# Exploring a nanobody interface with a Topo IIA-type protein

The target is a Topo IIA-type catalytic domain-containing protein from Aeromicrobium, possibly just one domain of it.

Target sequence: MDDEAHEYTDDDVRRILERLHILQALHDALQRWREVTDVIHSSTSEKHARGRLREFMGFDDVQAQAVMDIQVRRATAEDRERIRRDLDRMKDELAIALEQRRRRRP

Starting nanobody: QVQLVESGGGLVQAGGSLRLSCAASGFTFRLNFMYWYRQAPGKEREWVAAILVLFGITEYADSVKGRFTISRDNAKNTVYLQMNSLKPEDTAVYYCYVNVSGQYWGQGTQVTVSA

In silico complex, binder last:
Amino acid sequence: MDDEAHEYTDDDVRRILERLHILQALHDALQRWREVTDVIHSSTSEKHARGRLREFMGFDDVQAQAVMDIQVRRATAEDRERIRRDLDRMKDELAIALEQRRRRRP
Amino acid sequence: QVQLVESGGGLVQAGGSLRLSCAASGFTFRLNFMYWYRQAPGKEREWVAAILVLFGITEYADSVKGRFTISRDNAKNTVYLQMNSLKPEDTAVYYCYVNVSGQYWGQGTQVTVSA
Repeated sequence: MDDEAHEYTDDDVRRILERLHILQALHDALQRWREVTDVIHSSTSEKHARGRLREFMGFDDVQAQAVMDIQVRRATAEDRERIRRDLDRMKDELAIALEQRRRRRP
Repeated sequence: QVQLVESGGGLVQAGGSLRLSCAASGFTFRLNFMYWYRQAPGKEREWVAAILVLFGITEYADSVKGRFTISRDNAKNTVYLQMNSLKPEDTAVYYCYVNVSGQYWGQGTQVTVSA
């Protein structure tokens, strides 16, 4: 299989943005982990907790759900740093994609 | 279901201004590029401007740079094209466009610039 130069389509950029959207929420929530867990712990249901996280953190439904699914082990300093590095890497990929697309009409 | 509805076209004298709107629905507005294209009679449809909605990052065709501005209002799921210093050669049907796992076009709005 030949490796051709990869071109970023609108769908490719949307997928990058979707991943960034989730990673940003995970990062933000883990930076304020005590506050997030207090909101969840004081809520009457998962639905109630997601609604409160949307208001409290400015999340949408997809982000709030991803935060509800965070494994507790990801709250360690090492795992928070790994998420930050992943976020930075995805921002770099977006920058590459946008630069390539600037040279190509939609 | 993806829908794009343009408005704001009309007749204007050279040197004038118009503002086009494109109301969008049926997809996640903020996660997409949105585009304006135009087509003059007897010519191929040509790209005019693009915006990456989330960050407000814009790009323009050389023929409109400095005269046209694309913008958006996330609360209204609407993209705008502010057209200033209009020229007769800007006369065309203007189309809003998005590619969300397929190409979607609005019905278009006529812009006519008289000398």

The site is mostly helical. It offers hydrophobic side chains (Val13, Leu17, Leu94, Leu98) among charged ones (Asp10, Asp11, Arg14, Glu18, Arg101), along with His21 and the loop residues Asp60 and Pro106. The nanobody meets it with all three binding loops, CDR1 to CDR3, and framework Trp47. Numbering is sequential along each chain, not by an antibody scheme.

All structures and effects on binding here are computed rather than measured. Each mutant is built on, and compared with, the parent sequence, meaning the best design so far.

## Asparagine 32 to serine

The nanobody's Asn32, in CDR1, only grazes target Arg14. With serine there, the mutant ranks far worse and cannot be placed reliably on the target. So light a contact does not explain the drop; perhaps asparagine helps shape the loop.

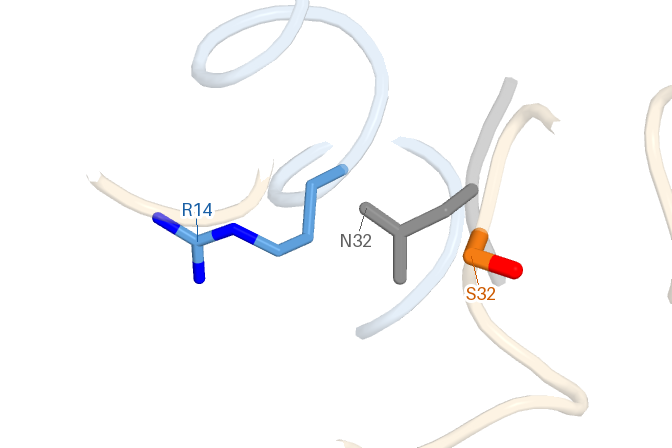
Asparagine 32 to serine, with the old side chain in gray, the new one in orange and target Arg14 in blue. Dashes in these pictures mark polar contacts in a single prediction; only those that persist from model to model count as bonds in the text.

## Tyrosine 35 to asparagine

Tyr35 in CDR1 hydrogen bonds to target Asp10 and Arg101 and rests against Asp10 and Pro106. Asparagine makes the modelled interaction much weaker, leaving the arrangement uncertain. It can form hydrogen bonds too, but is probably too short to reach the same partners.

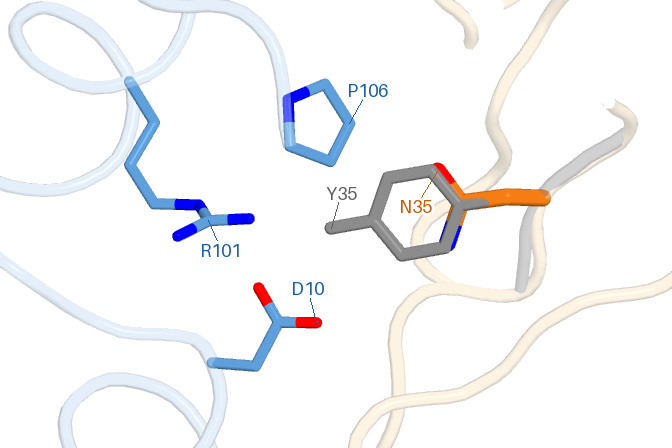
Tyrosine 35 to asparagine, overlaid on the parent's pose, with target Asp10, Arg101 and Pro106.

## Leucine 31 to aspartate

Leu31 in CDR1 lies against target Leu17. Replacing it with aspartate is expected to reduce affinity sharply. No dependable complex emerges, but burying a charge against a leucine would plausibly be costly.

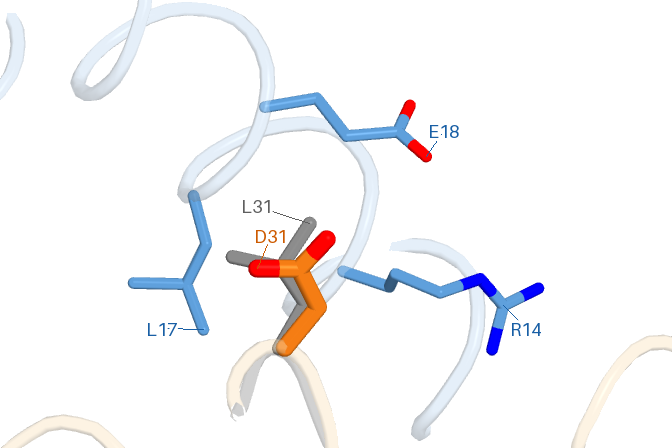
Leucine 31 to aspartate, overlaid on the parent's pose, with target Arg14, Leu17 and Glu18.

## Phenylalanine 33 to isoleucine and asparagine 99 to leucine

Phe33 in CDR1 contacts target Asp10, Val13 and Arg101, while Asn99 in CDR3 also meets Asp10. With isoleucine and leucine in their respective places, the mutant ranks far worse, and its placement is unclear. Either the lost ring or a nonpolar group beside Asp10 could be responsible.

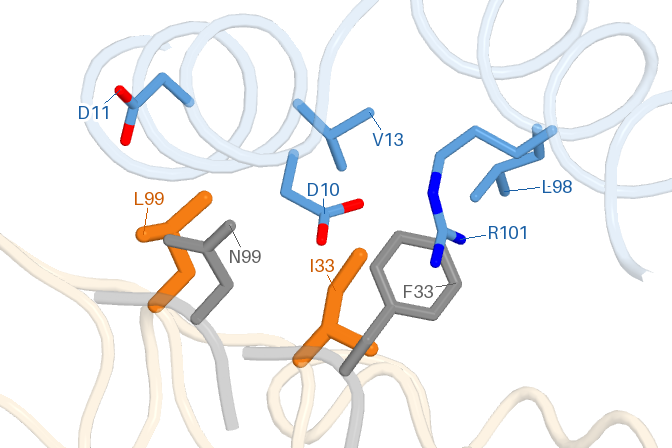
Phenylalanine 33 to isoleucine and asparagine 99 to leucine, with target Asp10, Asp11, Val13, Leu98 and Arg101.

## Leucine 31 to threonine

Here the nanobody's Leu31, next to target Leu17, becomes a small, uncharged threonine. The modelled interaction gets much weaker, with no trustworthy geometry. Since threonine shares aspartate's fate without its charge, lost hydrophobic reach may be the common cause.

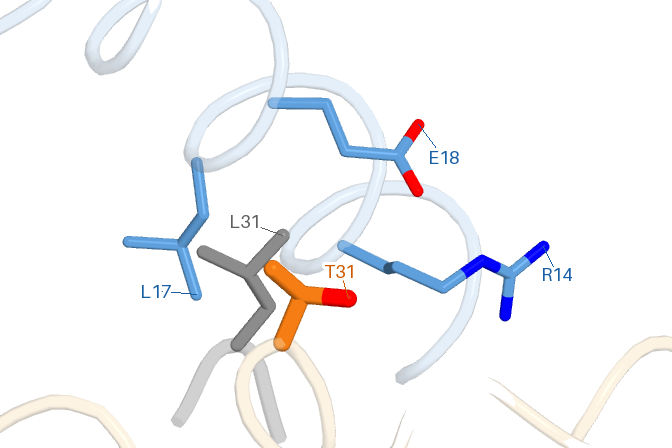
Leucine 31 to threonine, beside target Arg14, Leu17 and Glu18.

## Phenylalanine 33 to valine

This replacement trades the nanobody ring that touches target Asp10, Val13 and Arg101 for a compact valine. The mutant ranks worse, and its contacts cannot be assigned with confidence. Valine is hydrophobic, but probably covers too little of the surface that the ring spans.

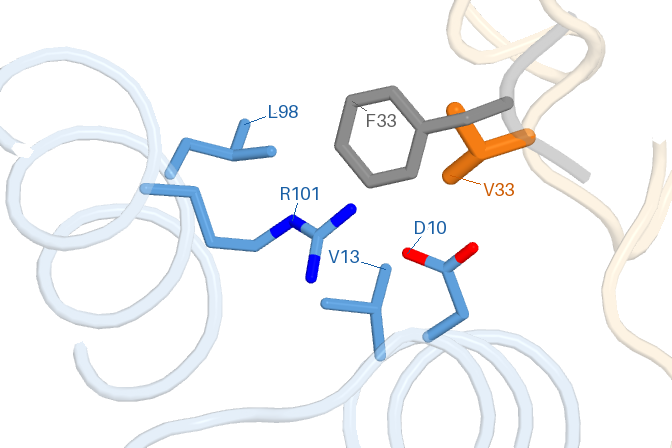
Phenylalanine 33 to valine, among target Asp10, Val13, Leu98 and Arg101.

## Leucine 31 to isoleucine

Isoleucine keeps the size and hydrophobicity of the nanobody's Leu31, which leans on target Leu17. The change is expected to reduce affinity greatly, and it yields no settled binding mode. Shape may be the reason: like threonine, isoleucine branches right beside the backbone, which could crowd the loop or misdirect the side chain.

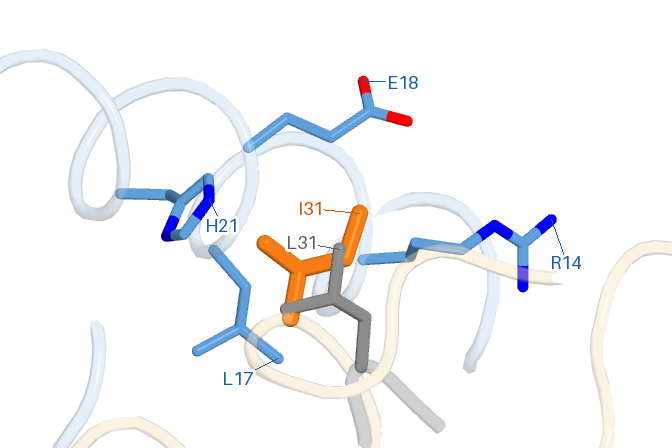
Leucine 31 to isoleucine, with target Arg14, Leu17, Glu18 and His21.

## Phenylalanine 55 to tryptophan and glutamate 59 to glutamine

In CDR2, Phe55 sits against target Leu94 and Glu59 against target Arg102. Enlarging the first to tryptophan and neutralizing the second to glutamine makes the modelled interaction far weaker. The complex is too uncertain to inspect, so excess bulk, lost attraction to nearby target arginines, or both remain possible causes.

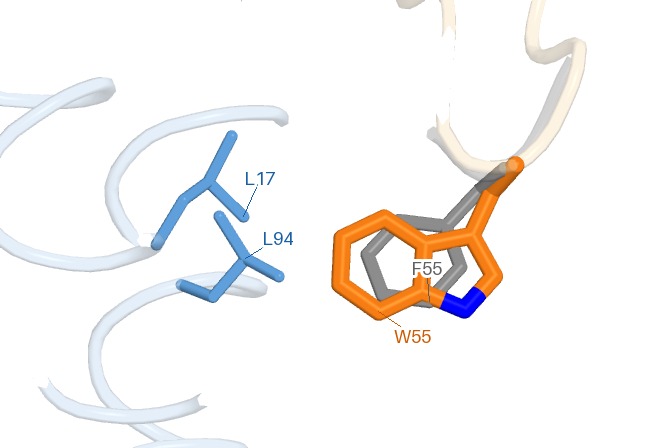
Phenylalanine 55 to tryptophan, overlaid on the parent's pose, with target Leu17 and Leu94.

## Arginine 30 to leucine and leucine 52 to tyrosine

Arg30 in CDR1 forms a salt bridge with target Asp60 and a hydrogen bond to His21. Leu52 in CDR2 touches target Leu98. The mutant with leucine at 30 and tyrosine at 52 ranks far worse and finds no convincing fit. Leucine cannot make arginine's polar bonds and tyrosine may be too bulky, but the effects cannot be separated.

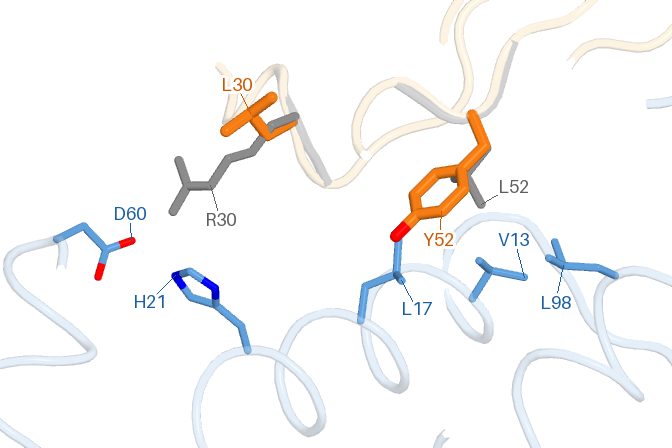
Arginine 30 to leucine and leucine 52 to tyrosine, overlaid on the parent's pose, with target Val13, Leu17, His21, Asp60 and Leu98.

## Glutamate 59 to tyrosine

The nanobody's Glu59, in contact with target Arg102, becomes a tyrosine. A large loss of affinity is predicted, and the nanobody's position is left unresolved. Both this and the glutamine-containing mutant remove an acid near target arginines, which suggests that the charge matters, although the ring's bulk could also hurt. The starting design is still the parent sequence.

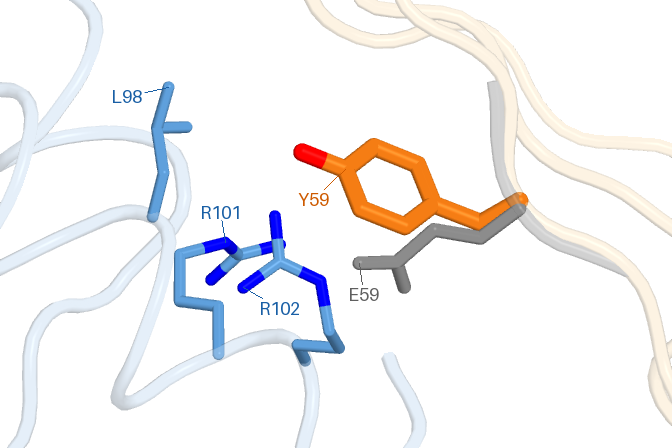
Glutamate 59 to tyrosine, overlaid on the parent's pose, with target Leu98, Arg101 and Arg102.

## Leucine 31 to tyrosine

An aromatic tyrosine takes the place of the nanobody's Leu31, the neighbor of target Leu17. This mutant ranks better and becomes the parent sequence.

Tyr31 keeps the Leu17 contact and extends to target Arg14, Glu18 and His21, while the nanobody's Leu52 now reaches Leu17 too. These target residues line one face of a helix. A long, flat ring with a polar tip probably suits that mixed surface, and it avoids the early branching of threonine and isoleucine.

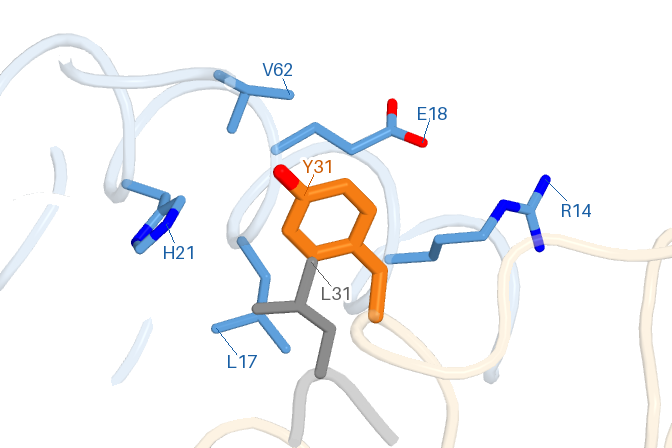
Leucine 31 to tyrosine, with target Arg14, Leu17, Glu18, His21 and Val62.

## Phenylalanine 55 to leucine and asparagine 99 to tyrosine

In the current parent sequence, Phe55 of CDR2 rests on target Leu17, and Asn99 of CDR3 on target Asp10. With leucine at 55 and tyrosine at 99, the modelled interaction gets stronger, so both replacements are carried forward.

Leu55 only brushes target Leu17 and Leu94, whereas Tyr99 lies across Asp10 and Asp11. Wider coverage by tyrosine is a plausible explanation, but a smaller residue at 55 might also ease the fit, and neither change is tested alone.

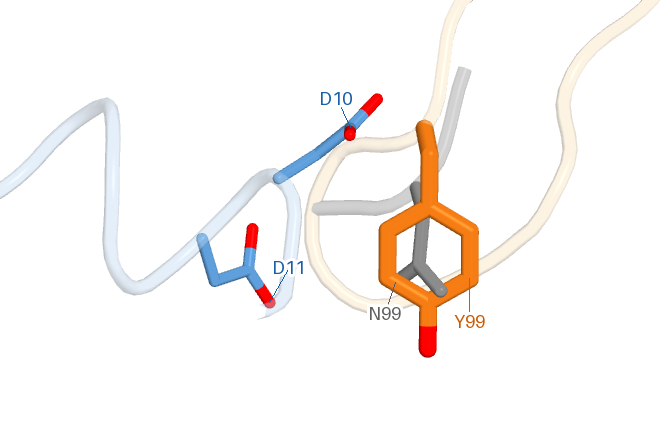
Asparagine 99 to tyrosine, beside target Asp10 and Asp11.

## Phenylalanine 33 to glutamate

The nanobody's Phe33 now contacts target Asp10, Val13, Leu98 and Arg101. Putting glutamate there is expected to reduce affinity severely, and the mutant is dropped.

Glu33 makes only glancing contact with target Leu98 and Arg101. The nanobody's Tyr35 loses its hydrogen bonds to Asp10 and Arg101, as well as its packing against Asp10, though its Tyr97 picks up target Pro106. An acid might seem a good partner for Arg101, but it probably repels Asp10 and removes a ring that supports Tyr35.

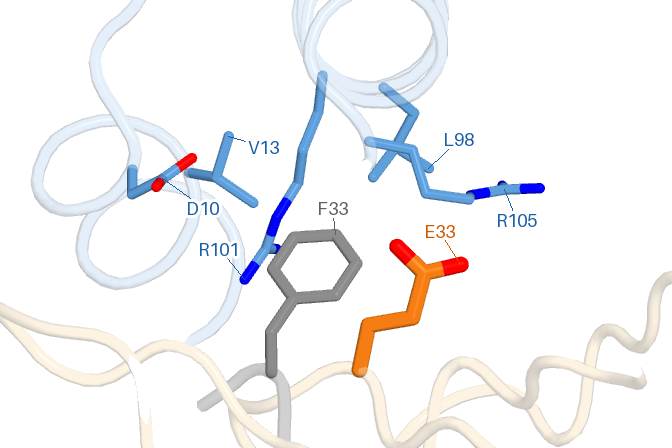
Phenylalanine 33 to glutamate, with target Asp10, Val13, Leu98, Arg101 and Arg105.

## Phenylalanine 33 to tryptophan

The same Phe33, set among target Asp10, Val13, Leu98 and Arg101, grows into a tryptophan. This is expected to enhance affinity, and Trp33 joins the parent sequence.

The new ring keeps Asp10, Val13 and Arg101 but gives up Leu98. Elsewhere, the nanobody's Leu52 gains contact with target Val13, and its Glu59 with target Arg101. Taken with the valine, isoleucine and glutamate mutants, this suggests that the position favors a broad aromatic face, which may also help CDR2 settle against the target.

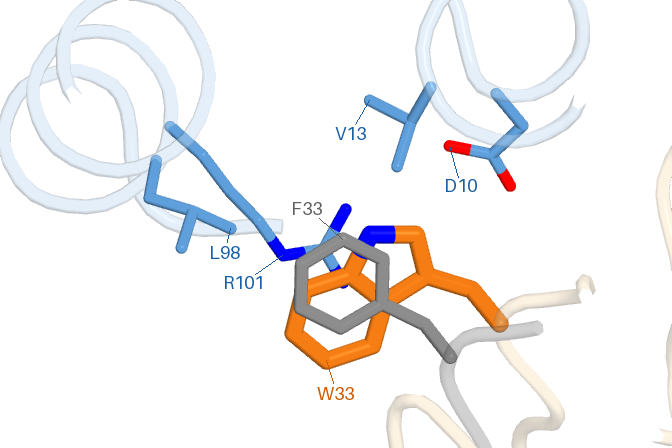
Phenylalanine 33 to tryptophan, among target Asp10, Val13, Leu98 and Arg101.

## Leucine 52 to methionine

Leu52 in CDR2 lies against target Val13 and Leu17. With methionine, the mutant ranks about the same, so leucine stays. Met52 retains only Leu17, and the nanobody's Trp47 shifts from target Pro106 to Arg105. A flexible hydrophobic chain of similar size seems to serve about equally well.

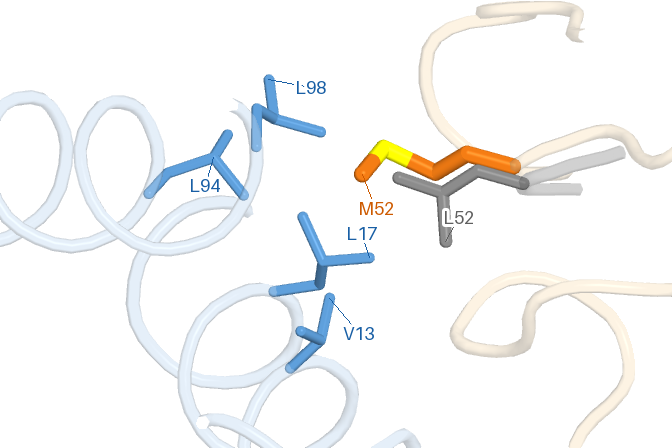
Leucine 52 to methionine, with target Val13, Leu17, Leu94 and Leu98.

## Valine 100 to isoleucine

Val100 in CDR3 just skims target Asp11. Lengthening it to isoleucine leaves the modelled interaction essentially unchanged, and valine is kept. Ile100 makes faint contact with target Asp11 and Arg14, so the extra carbon probably finds little to bury among these charged residues.

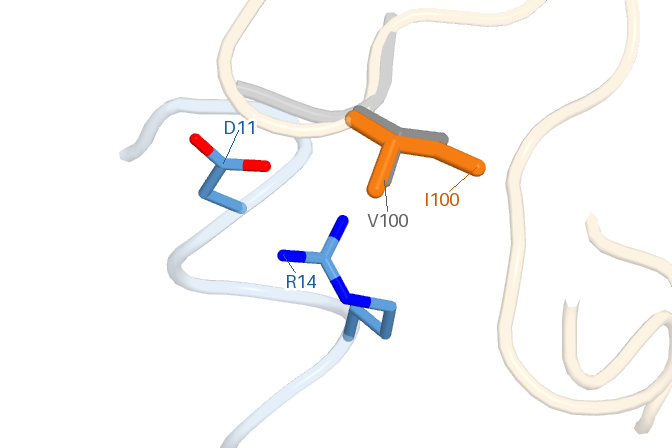
Valine 100 to isoleucine, beside target Asp11 and Arg14.

## Tyrosine 31 to leucine

This replacement restores the nanobody's original leucine where Tyr31 spans target Arg14, Leu17, Glu18 and His21. The mutant ranks worse, and tyrosine remains.

Leu31 reaches only Arg14 and Glu18. The nanobody's Trp33 also loses target Val13, and its Leu54 loses target His21. Tyrosine thus appears to matter even after the other replacements, perhaps by steadying its neighbors as well as covering more of the helix.

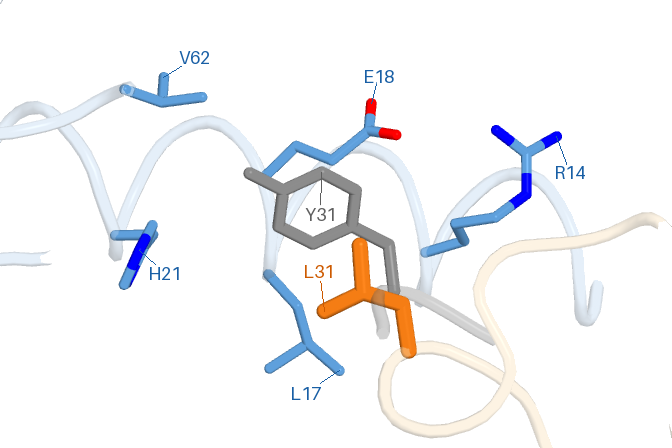
Tyrosine 31 to leucine, with target Arg14, Leu17, Glu18, His21 and Val62.

## The resulting nanobody

The best design carries leucine 31 to tyrosine, phenylalanine 33 to tryptophan, phenylalanine 55 to leucine and asparagine 99 to tyrosine. It ranks far better than the start, and its interface is predicted with confidence.

Final sequence: QVQLVESGGGLVQAGGSLRLSCAASGFTFRYNWMYWYRQAPGKEREWVAAILVLLGITEYADSVKGRFTISRDNAKNTVYLQMNSLKPEDTAVYYCYVYVSGQYWGQGTQVTVSA

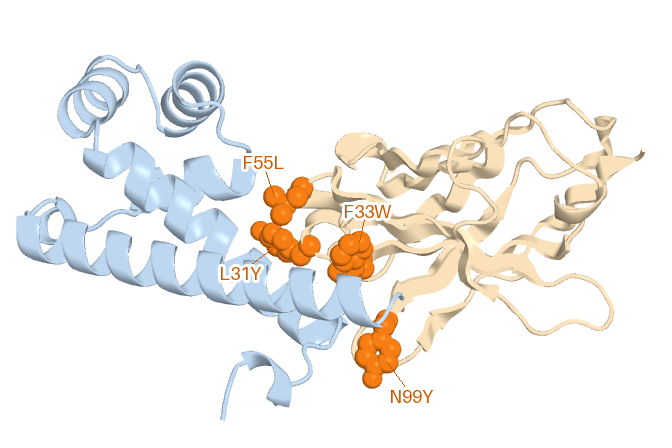
The whole final complex, with the target in pale blue, the nanobody in pale orange and the side chains that differ from the start as orange spheres.

## What this target wants from a binder

The predictions favor an aromatic CDR1: tyrosine at 31 along target Arg14, Leu17, Glu18 and His21, tryptophan at 33 against Asp10, Val13 and Arg101, and tyrosine at 35 hydrogen bonding to Asp10 and Arg101. In CDR2, they favor medium-sized hydrophobic residues around target Leu17, with leucine or methionine at 52 alongside the unvaried Leu54.

Complementary charges complete the favored design. Its Arg30 pairs with target Asp60 and Asp61, and its Glu59 with target Arg101. In CDR3, Ser101 hydrogen bonds to target Asp11 and Tyr99 covers Asp10 and Asp11, though Tyr99's benefit is seen only together with the nanobody's Leu55.

The predictions disfavor short polar or early-branching residues at 31, nonaromatic residues at 33, serine at 32, asparagine at 35 and tyrosine at 59, and they show no gain from isoleucine at 100. Paired replacements also suggest caution about removing the charge at 30 or 59, or adding bulk at 52 or 55.